Designing a minibinder for a conserved domain protein from Bacteroidales

A tryptophan lies on a strand of this conserved domain protein from Bacteroidales, offering a broad aromatic face in a mostly polar site. An 89-residue helical minibinder is varied against that site. Every structure and every effect on binding described here is computed, not measured.

The target sequence, possibly a single domain of the protein: MLDFSNTMNNHHFALNDVELRILQPVFLEFHAKTGLSIDEYGDTRLIPQNLELLINLANDYIKTLDKQSMKIVIEFIKNLRPMIIDKNTIWVSGD

The starting binder: PSREENRRILEEARAQIREGIRQGTISEATLARTHQGQKAVMRDLGMPRATSFAFQMNYHRHVDRGDLSVSFLRQIESTIDDLLRRVDA

The predicted pose of the binder on its target:
């Protein structure tokens, strides 16, 4: 399970193991571009620009997916977008 | 991970926290390592998700505020002592 959370407000959501597996290519490309790891083992602090990049990578990734996987990635983008708040950070942590 | 390995992880983390208390501060890197050790042991012990999430949120909140104080370190020491009791139970 992977948690995305903001300590300053009540926004949070989690990815289960299936969702995490489907999104793994996005997180790997994110790491290649930023050096930041999004995985089950660490705690990673992300800034709004990082979240914007994640959304852009996820949008490109959707073009390669079947319908069921596409819905999972769309839901991820929908959950992530409200967390993009200027001068604010979010945490991504495994559990 | 064995009970012995979990104990070793926690004892090393506690030693680092106690050193930070003695010096009145700790580096962010050392704090992060002790956090990861506690998290790994909590995962191995099968702690409830609500407990693990509260633990993570507390750590994130203090780090976001830049809190490296002795007060916070004593809270972490207490948490490690609680985990050691669970490992030894």
């Amino acid at each position: 399970m992977l948690d995305f959370s903001n300590t300053m407000n009540n926004h949070h959501f989690a990815l289960n193991d299936v969702e995490l597996r489907i999104l793994q290519p996005v997180f790997l490309e994110f790491h290649a571009k930023t050096g930041l790891s999004i995985d089950e083992y660490g705690d990673t602090r992300l800034i709004p620009q990082n979240l914007e990049l994640l959304i852009n990578l996820a949008n490109d990734y959707i073009k390669t997916l079947d319908k069921q996987s596409m819905k999972i990635v769309i839901e991820f983008i929908k959950n992530l977008r409200p967390m993009i708040i200027d001068k604010n950070t979010i945490w991504v942590s495994g559990d | 991970p064995s009970r012995e390995e979990n104990r070793r992880i926690l004892e090393e983390a506690r030693a680092q926290i106690r050193e930070g208390i003695r010096q009145g501060t700790i580096s962010e890197a050392t704090l992060a390592r002790t956090h990861q050790g506690q998290k790994a042991v909590m995962r191995d012990l099968g702690m409830p998700r609500a407990t693990s999430f509260a633990f993570q949120m507390n750590y994130h909140r203090h780090v976001d505020r830049g809190d490296l104080s002795v007060s916070f370190l004593r809270q972490i020491e207490s948490t490690i002592d609680d985990l050691l009791r669970r490992v030894d139970a």

Initially, binder helix 2 hydrogen-bonds to target Asp43, while helix 3 runs from target Met1 and Asp3 to the tryptophan, Trp91. Each round makes substitutions in the incumbent, the best binder so far. Residues belong to the binder unless assigned to the target.

Round 1 makes Q36R/F53R/Q56I, and the variant ranks worse. In the incumbent, Gln36 hydrogen-bonds to target Asp43, Gln56 bonds to the backbone of target Gly94, and Phe53 rests against target Asp3 and His12. The variant cannot be placed reliably, so its contacts offer no explanation.

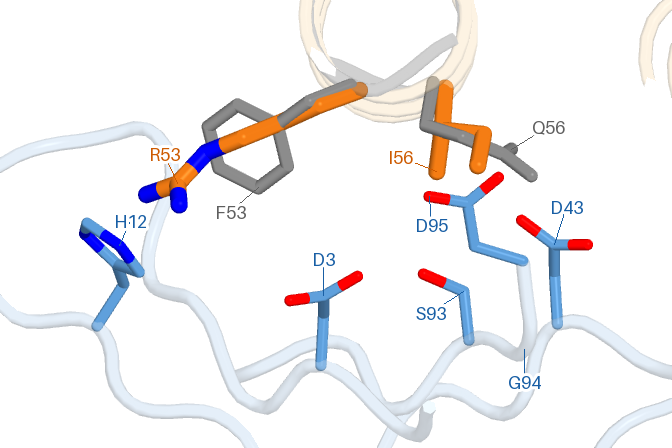
Q56I and F53R overlaid on the incumbent's pose near target Asp3, His12 and Gly94, with old side chains gray, new ones orange and target residues blue. These views use one predicted model apiece and draw its polar contacts as dashes; the text goes by what most predictions agree on, which may be fewer bonds.

With R43L/F53L/R61T in round 2, predicted affinity falls. Leucine cannot reproduce the hydrogen bond from Arg43 to the backbone of target Glu40, and Phe53's packing changes too; Arg61 only grazes target Thr7. No dependable pose emerges to separate these effects.

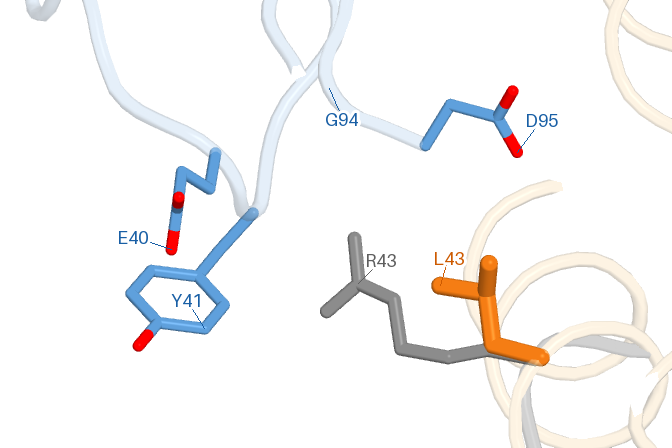
R43L overlaid on the incumbent's pose near target Glu40 and Tyr41.

Round 3, H35N/R43Q/R61S, is inferior by the score. The replacements are polar, but may not reproduce the bonds from His35 to target Asp43 and from Arg43 to the target backbone. Where they settle is uncertain.

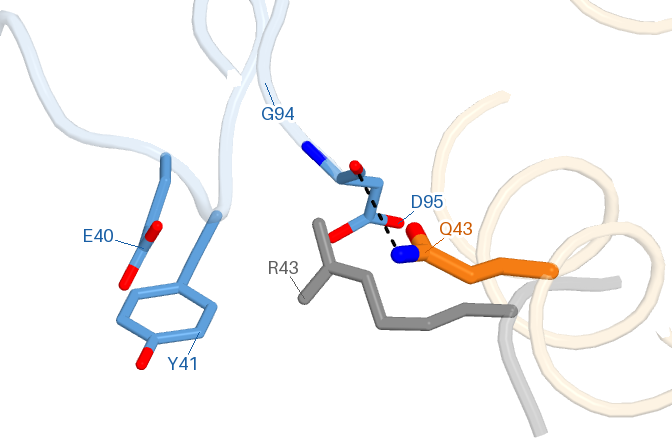
R43Q with target Glu40, Tyr41, Gly94 and Asp95.

In round 4, Q36K/K39N/D64Y is predicted to impair binding. Lys39 forms a salt bridge with target Asp43, while Asp64 forms one with target Arg45 and hydrogen-bonds to target Thr7 and Trp91. Neutral replacements cannot keep these bridges, which may be why no clear binding mode appears.

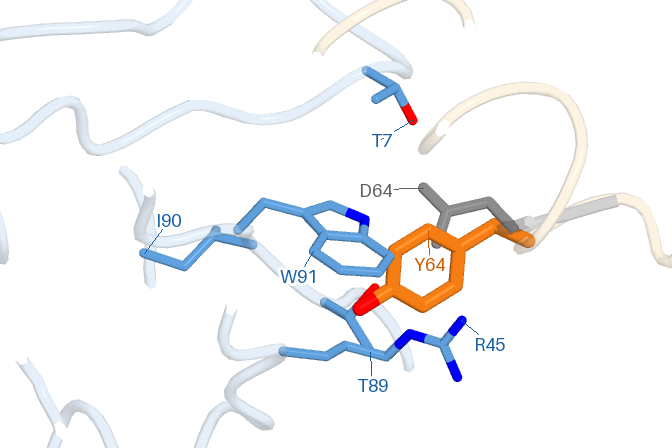
D64Y overlaid on the incumbent's pose near target Thr7, Arg45 and Trp91.

Round 5 brings K39H/R43H/F53N/M57H, and the modelled interface deteriorates. Histidine is shorter than lysine or arginine and usually neutral, plausibly a poor match for the target oxygens facing helix 2. Helix 3 also trades away hydrophobic side chains, including Met57 against target Thr7. The resulting arrangement is unresolved.

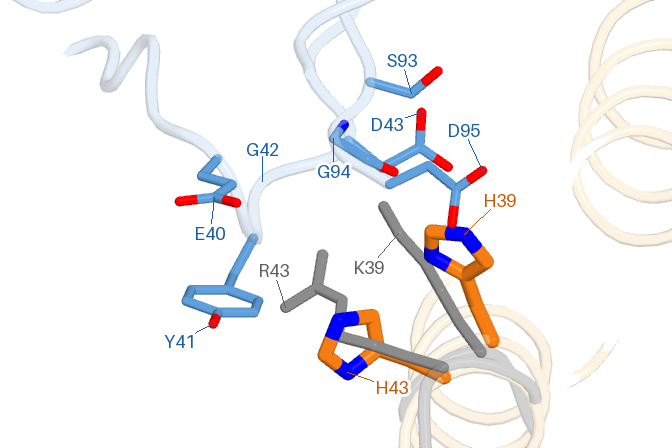
K39H and R43H with target Glu40, Gly42, Asp43 and Gly94.

Q36R/R49M/Q56L, in round 6, ranks worse. Methionine cannot keep Arg49's salt bridge to target Asp3, nor leucine Gln56's bond to the target backbone. Without a trustworthy pose, neither loss can be singled out as the cause.

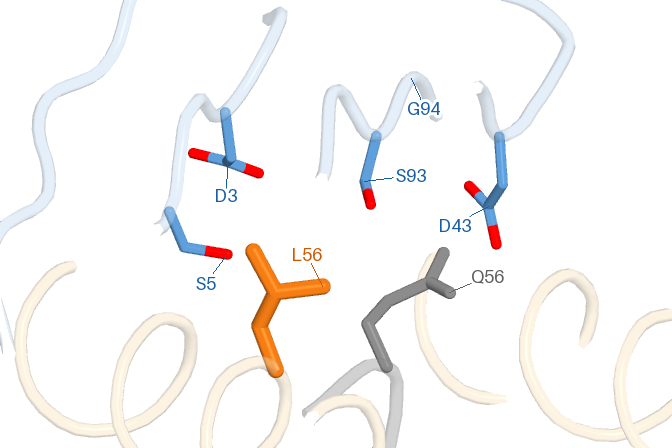
Q56L with target Asp3, Ser93 and Gly94.

Round 7 tests K39A/V63F/D64Q, and predicted affinity falls. The charges of Lys39 and Asp64 disappear, and a bulky ring replaces Val63 against target Trp91. Lost salt bridges or crowding could contribute, although the variant's placement is too uncertain to tell.

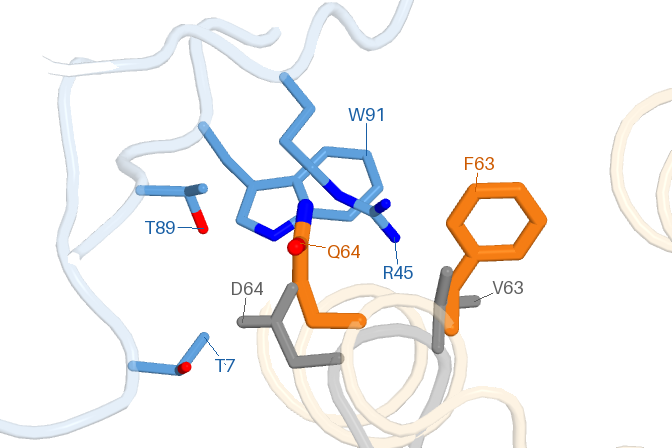
D64Q and V63F overlaid on the incumbent's pose near target Arg45 and Trp91.

The round 8 variant, R49Q/S52N/D64Y, is inferior by the score. Ser52 only brushes target Asp95, but the other substitutions remove the charges pairing helix 3 with target Asp3 and Arg45. Losing both attachments together may explain the poorly defined complex.

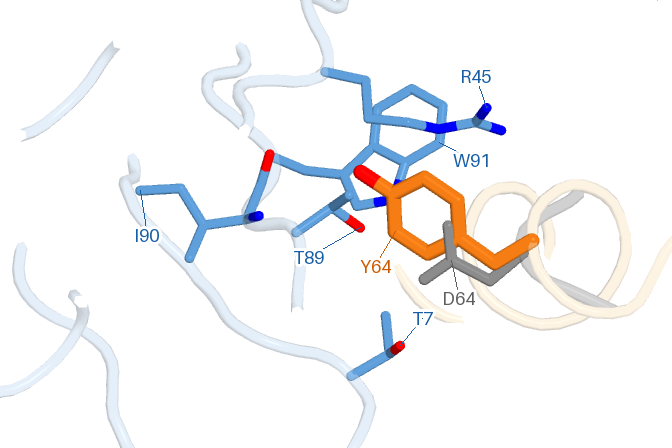
D64Y overlaid on the incumbent's pose beside target Thr7, Arg45 and Trp91.

Round 9 introduces K39M/R43L/Q56L, which is predicted to impair binding. All three original side chains hydrogen-bond to the target backbone, Lys39 doing so at target Gly42 and Gly94. Hydrophobic replacements cannot supply those bonds, and no convincing pose shows anything compensating.

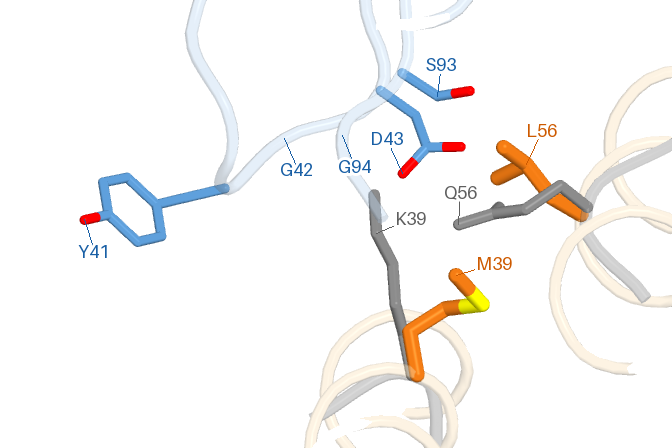
K39M and Q56L overlaid on the incumbent's pose near target Gly42, Asp43 and Gly94.

Round 10 makes Q36R/A40R/F53R, and predicted affinity rises sharply. Arg53 stays against target Asp3 and adds a hydrogen bond to target Ser5, which phenylalanine cannot make. Arg36 gives up glutamine's bond to target Asp43 and merely skims target Tyr41, while Arg40, like the alanine before it, has no consistent partner. Elsewhere, Met57 meets target Asn9, Tyr59 meets target Asp43, and Arg61 bonds to the backbone of target Thr7 as Asp64 loses its bond to that residue.

Added positive charge plausibly suits this acidic site. Yet Q36R and F53R also appear in round 1, so the difference lies in adding Arg40, keeping Gln56, or both. All three arginines pass into the new incumbent.

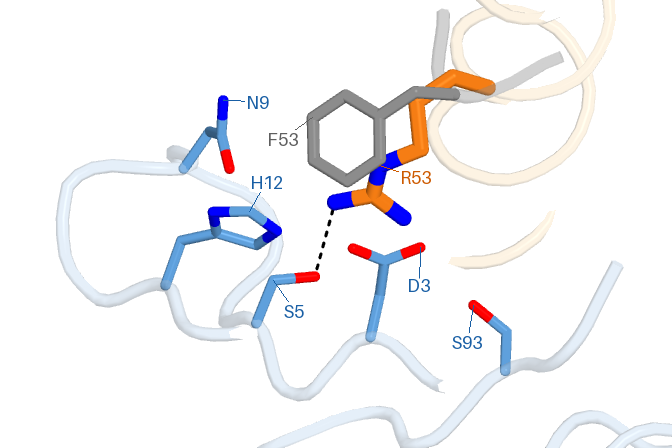
F53R with target Asp3, Ser5 and His12.

With R49E/Q56I/H60F/D82A in round 11, the modelled interface improves. Phe60 lacks histidine's hydrogen bond to target Asp43 but lies against target Trp91 and Ser93, a reasonable setting for an aromatic ring. Ile56 packs against target Asp3, whereas the incumbent's glutamine bonds to target Ser93. Glu49 abandons the salt bridge to target Asp3, and position 82, on helix 4, has no lasting contact before or after.

The pose also shifts. Arg36 now forms a salt bridge with target Asp43 and lies along target Gly94 and Asp95, while His35 and Lys39 lose their links to target Asp43, and Arg53 leaves target Asp3. The gain may reflect this rearrangement as a whole, and all four substitutions are kept. The incumbent now contains every substitution from round 1, showing how much their value depends on the surrounding sequence.

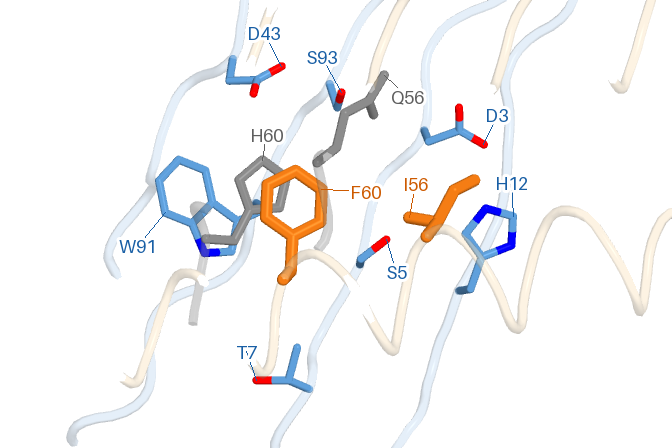
H60F and Q56I with target Asp3, Asp43, Trp91 and Ser93.

Round 12, R36Q/R53F/F60H/S71A, ranks far worse. Three positions revert to their starting residues, removing Arg36's bridge to target Asp43 and altering the packing at target His12 and Trp91. The binder no longer docks convincingly. Because Ser71 has no steady partner on the target, the reversions are the likelier cause.

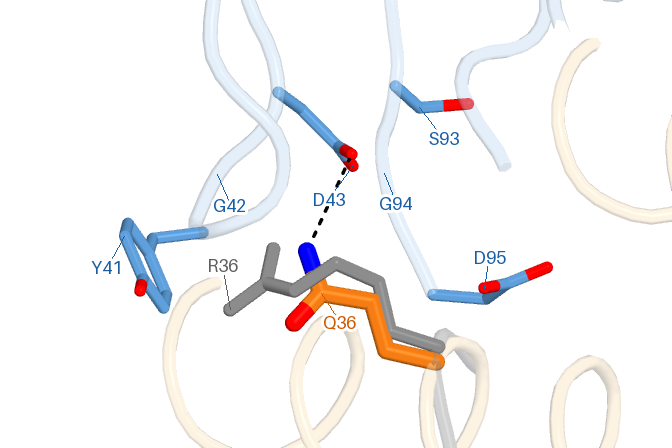
R36Q with target Gly42, Asp43, Gly94 and Asp95.

In round 13, Q23T/T34A/S52V is superior by the score. These positions, on helices 1, 2 and 3 respectively, make no persistent target contact in either form, so the contacts do not explain the gain. An effect on the binder's own fold is possible. All three join the incumbent.

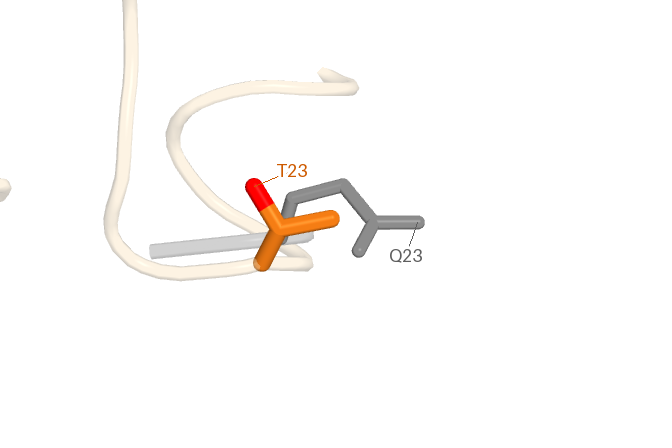
Q23T, with no target residue near enough to be drawn.

Round 14 tests A32N/R36H/R43I/M57N, and predicted affinity falls steeply. Ala32 scarcely reaches the target, but Arg36 pairs with target Asp43, and Arg43 by now pairs with target Asp3 and touches target Met1. Met57 nestles among target Ser5, Asn6, Thr7, Asn10, His11 and His12. The shorter replacements probably sacrifice both charge pairing and packing, though their positions cannot be established.

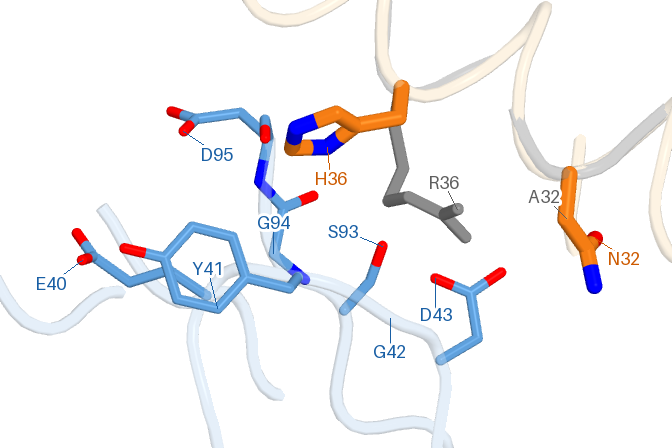
R36H and A32N overlaid on the incumbent's pose near target Tyr41, Asp43 and Asp95.

Under R36Q/K39R/M57Q/V63L in round 15, the modelled interface deteriorates greatly. Arg36's charge and Met57's hydrophobic side chain are lost again. Even the conservative changes may disturb the fit, since Lys39 now bonds to target Asp3, Ser93 and Gly94, and Val63 abuts target Trp91. No reliable pose distinguishes these possibilities.

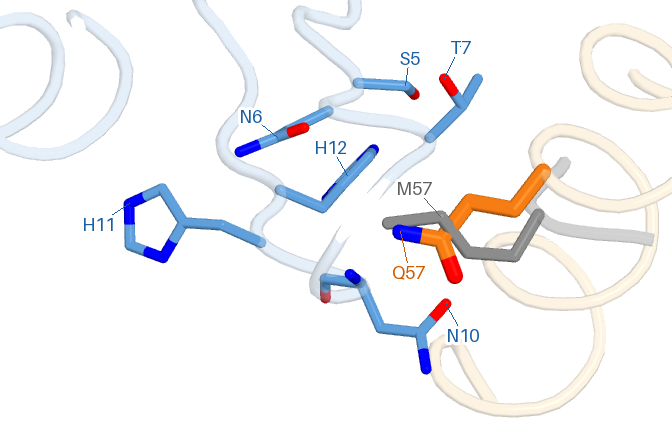
M57Q with target Ser5, Thr7, Asn10 and His12.

Round 16 makes A32M/K39A/D64K, which is predicted to impair binding severely. Alanine removes Lys39's polar network, and lysine reverses the charge where Asp64 hydrogen-bonds to target Thr7 and Trp91, near the target's positive Arg45. Methionine also adds bulk beside target Asp43. Any of these could underlie the ill-defined pose, and the incumbent stays.

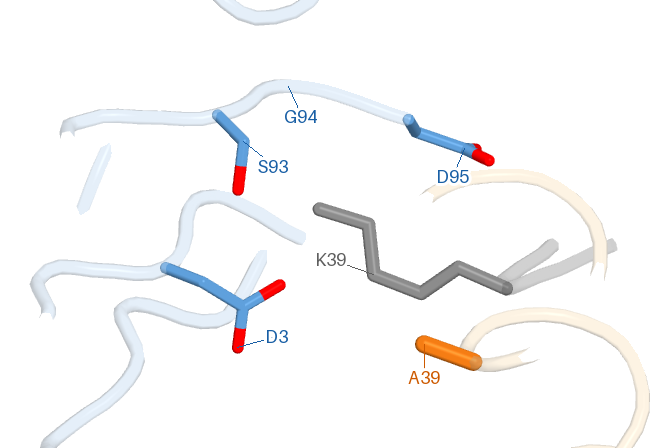
K39A with target Asp3, Ser93, Gly94 and Asp95.

The best design is that of round 13, carrying Q23T/T34A/Q36R/A40R/R49E/S52V/F53R/Q56I/H60F/D82A. It ranks far better than the start, and its interface is predicted with confidence.

Its sequence: PSREENRRILEEARAQIREGIRTGTISEATLARAHRGQKRVMRDLGMPEATVRAFIMNYFRHVDRGDLSVSFLRQIESTIDALLRRVDA

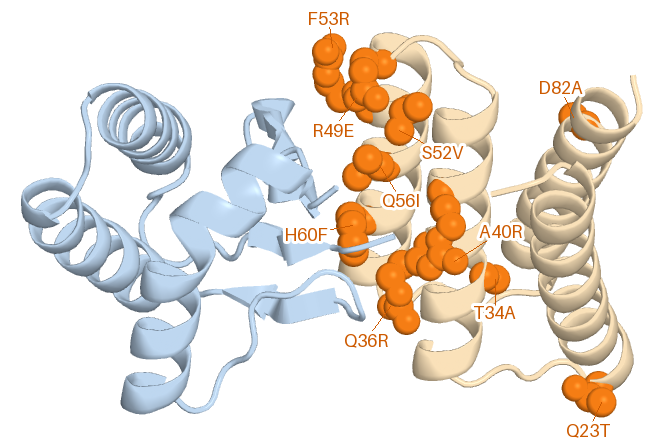
The final complex, with the target pale blue, the binder pale orange and side chains that differ from the start as orange spheres.

Against this target, the predictions favor long, positive side chains on helix 2: Arg36 at target Asp43, Lys39 and Arg43 at target Asp3, and Arg40 against target Asp95. On helix 3 they favor hydrophobic packing, with Ile56 against target Asp3, Met57 in the patch between target Ser5 and His12, and Phe60 and Val63 on target Trp91. Polar residues border these: Arg53 touches target His12, Arg61 bonds to target Asn10, and Asp64 bonds to target Thr7 and Trp91. The predictions disfavor combinations that strip charge from helix 2, make position 57 polar or replace Asp64. Because every substitution is tested alongside others, these preferences apply more securely to the assembled interface than to any single residue.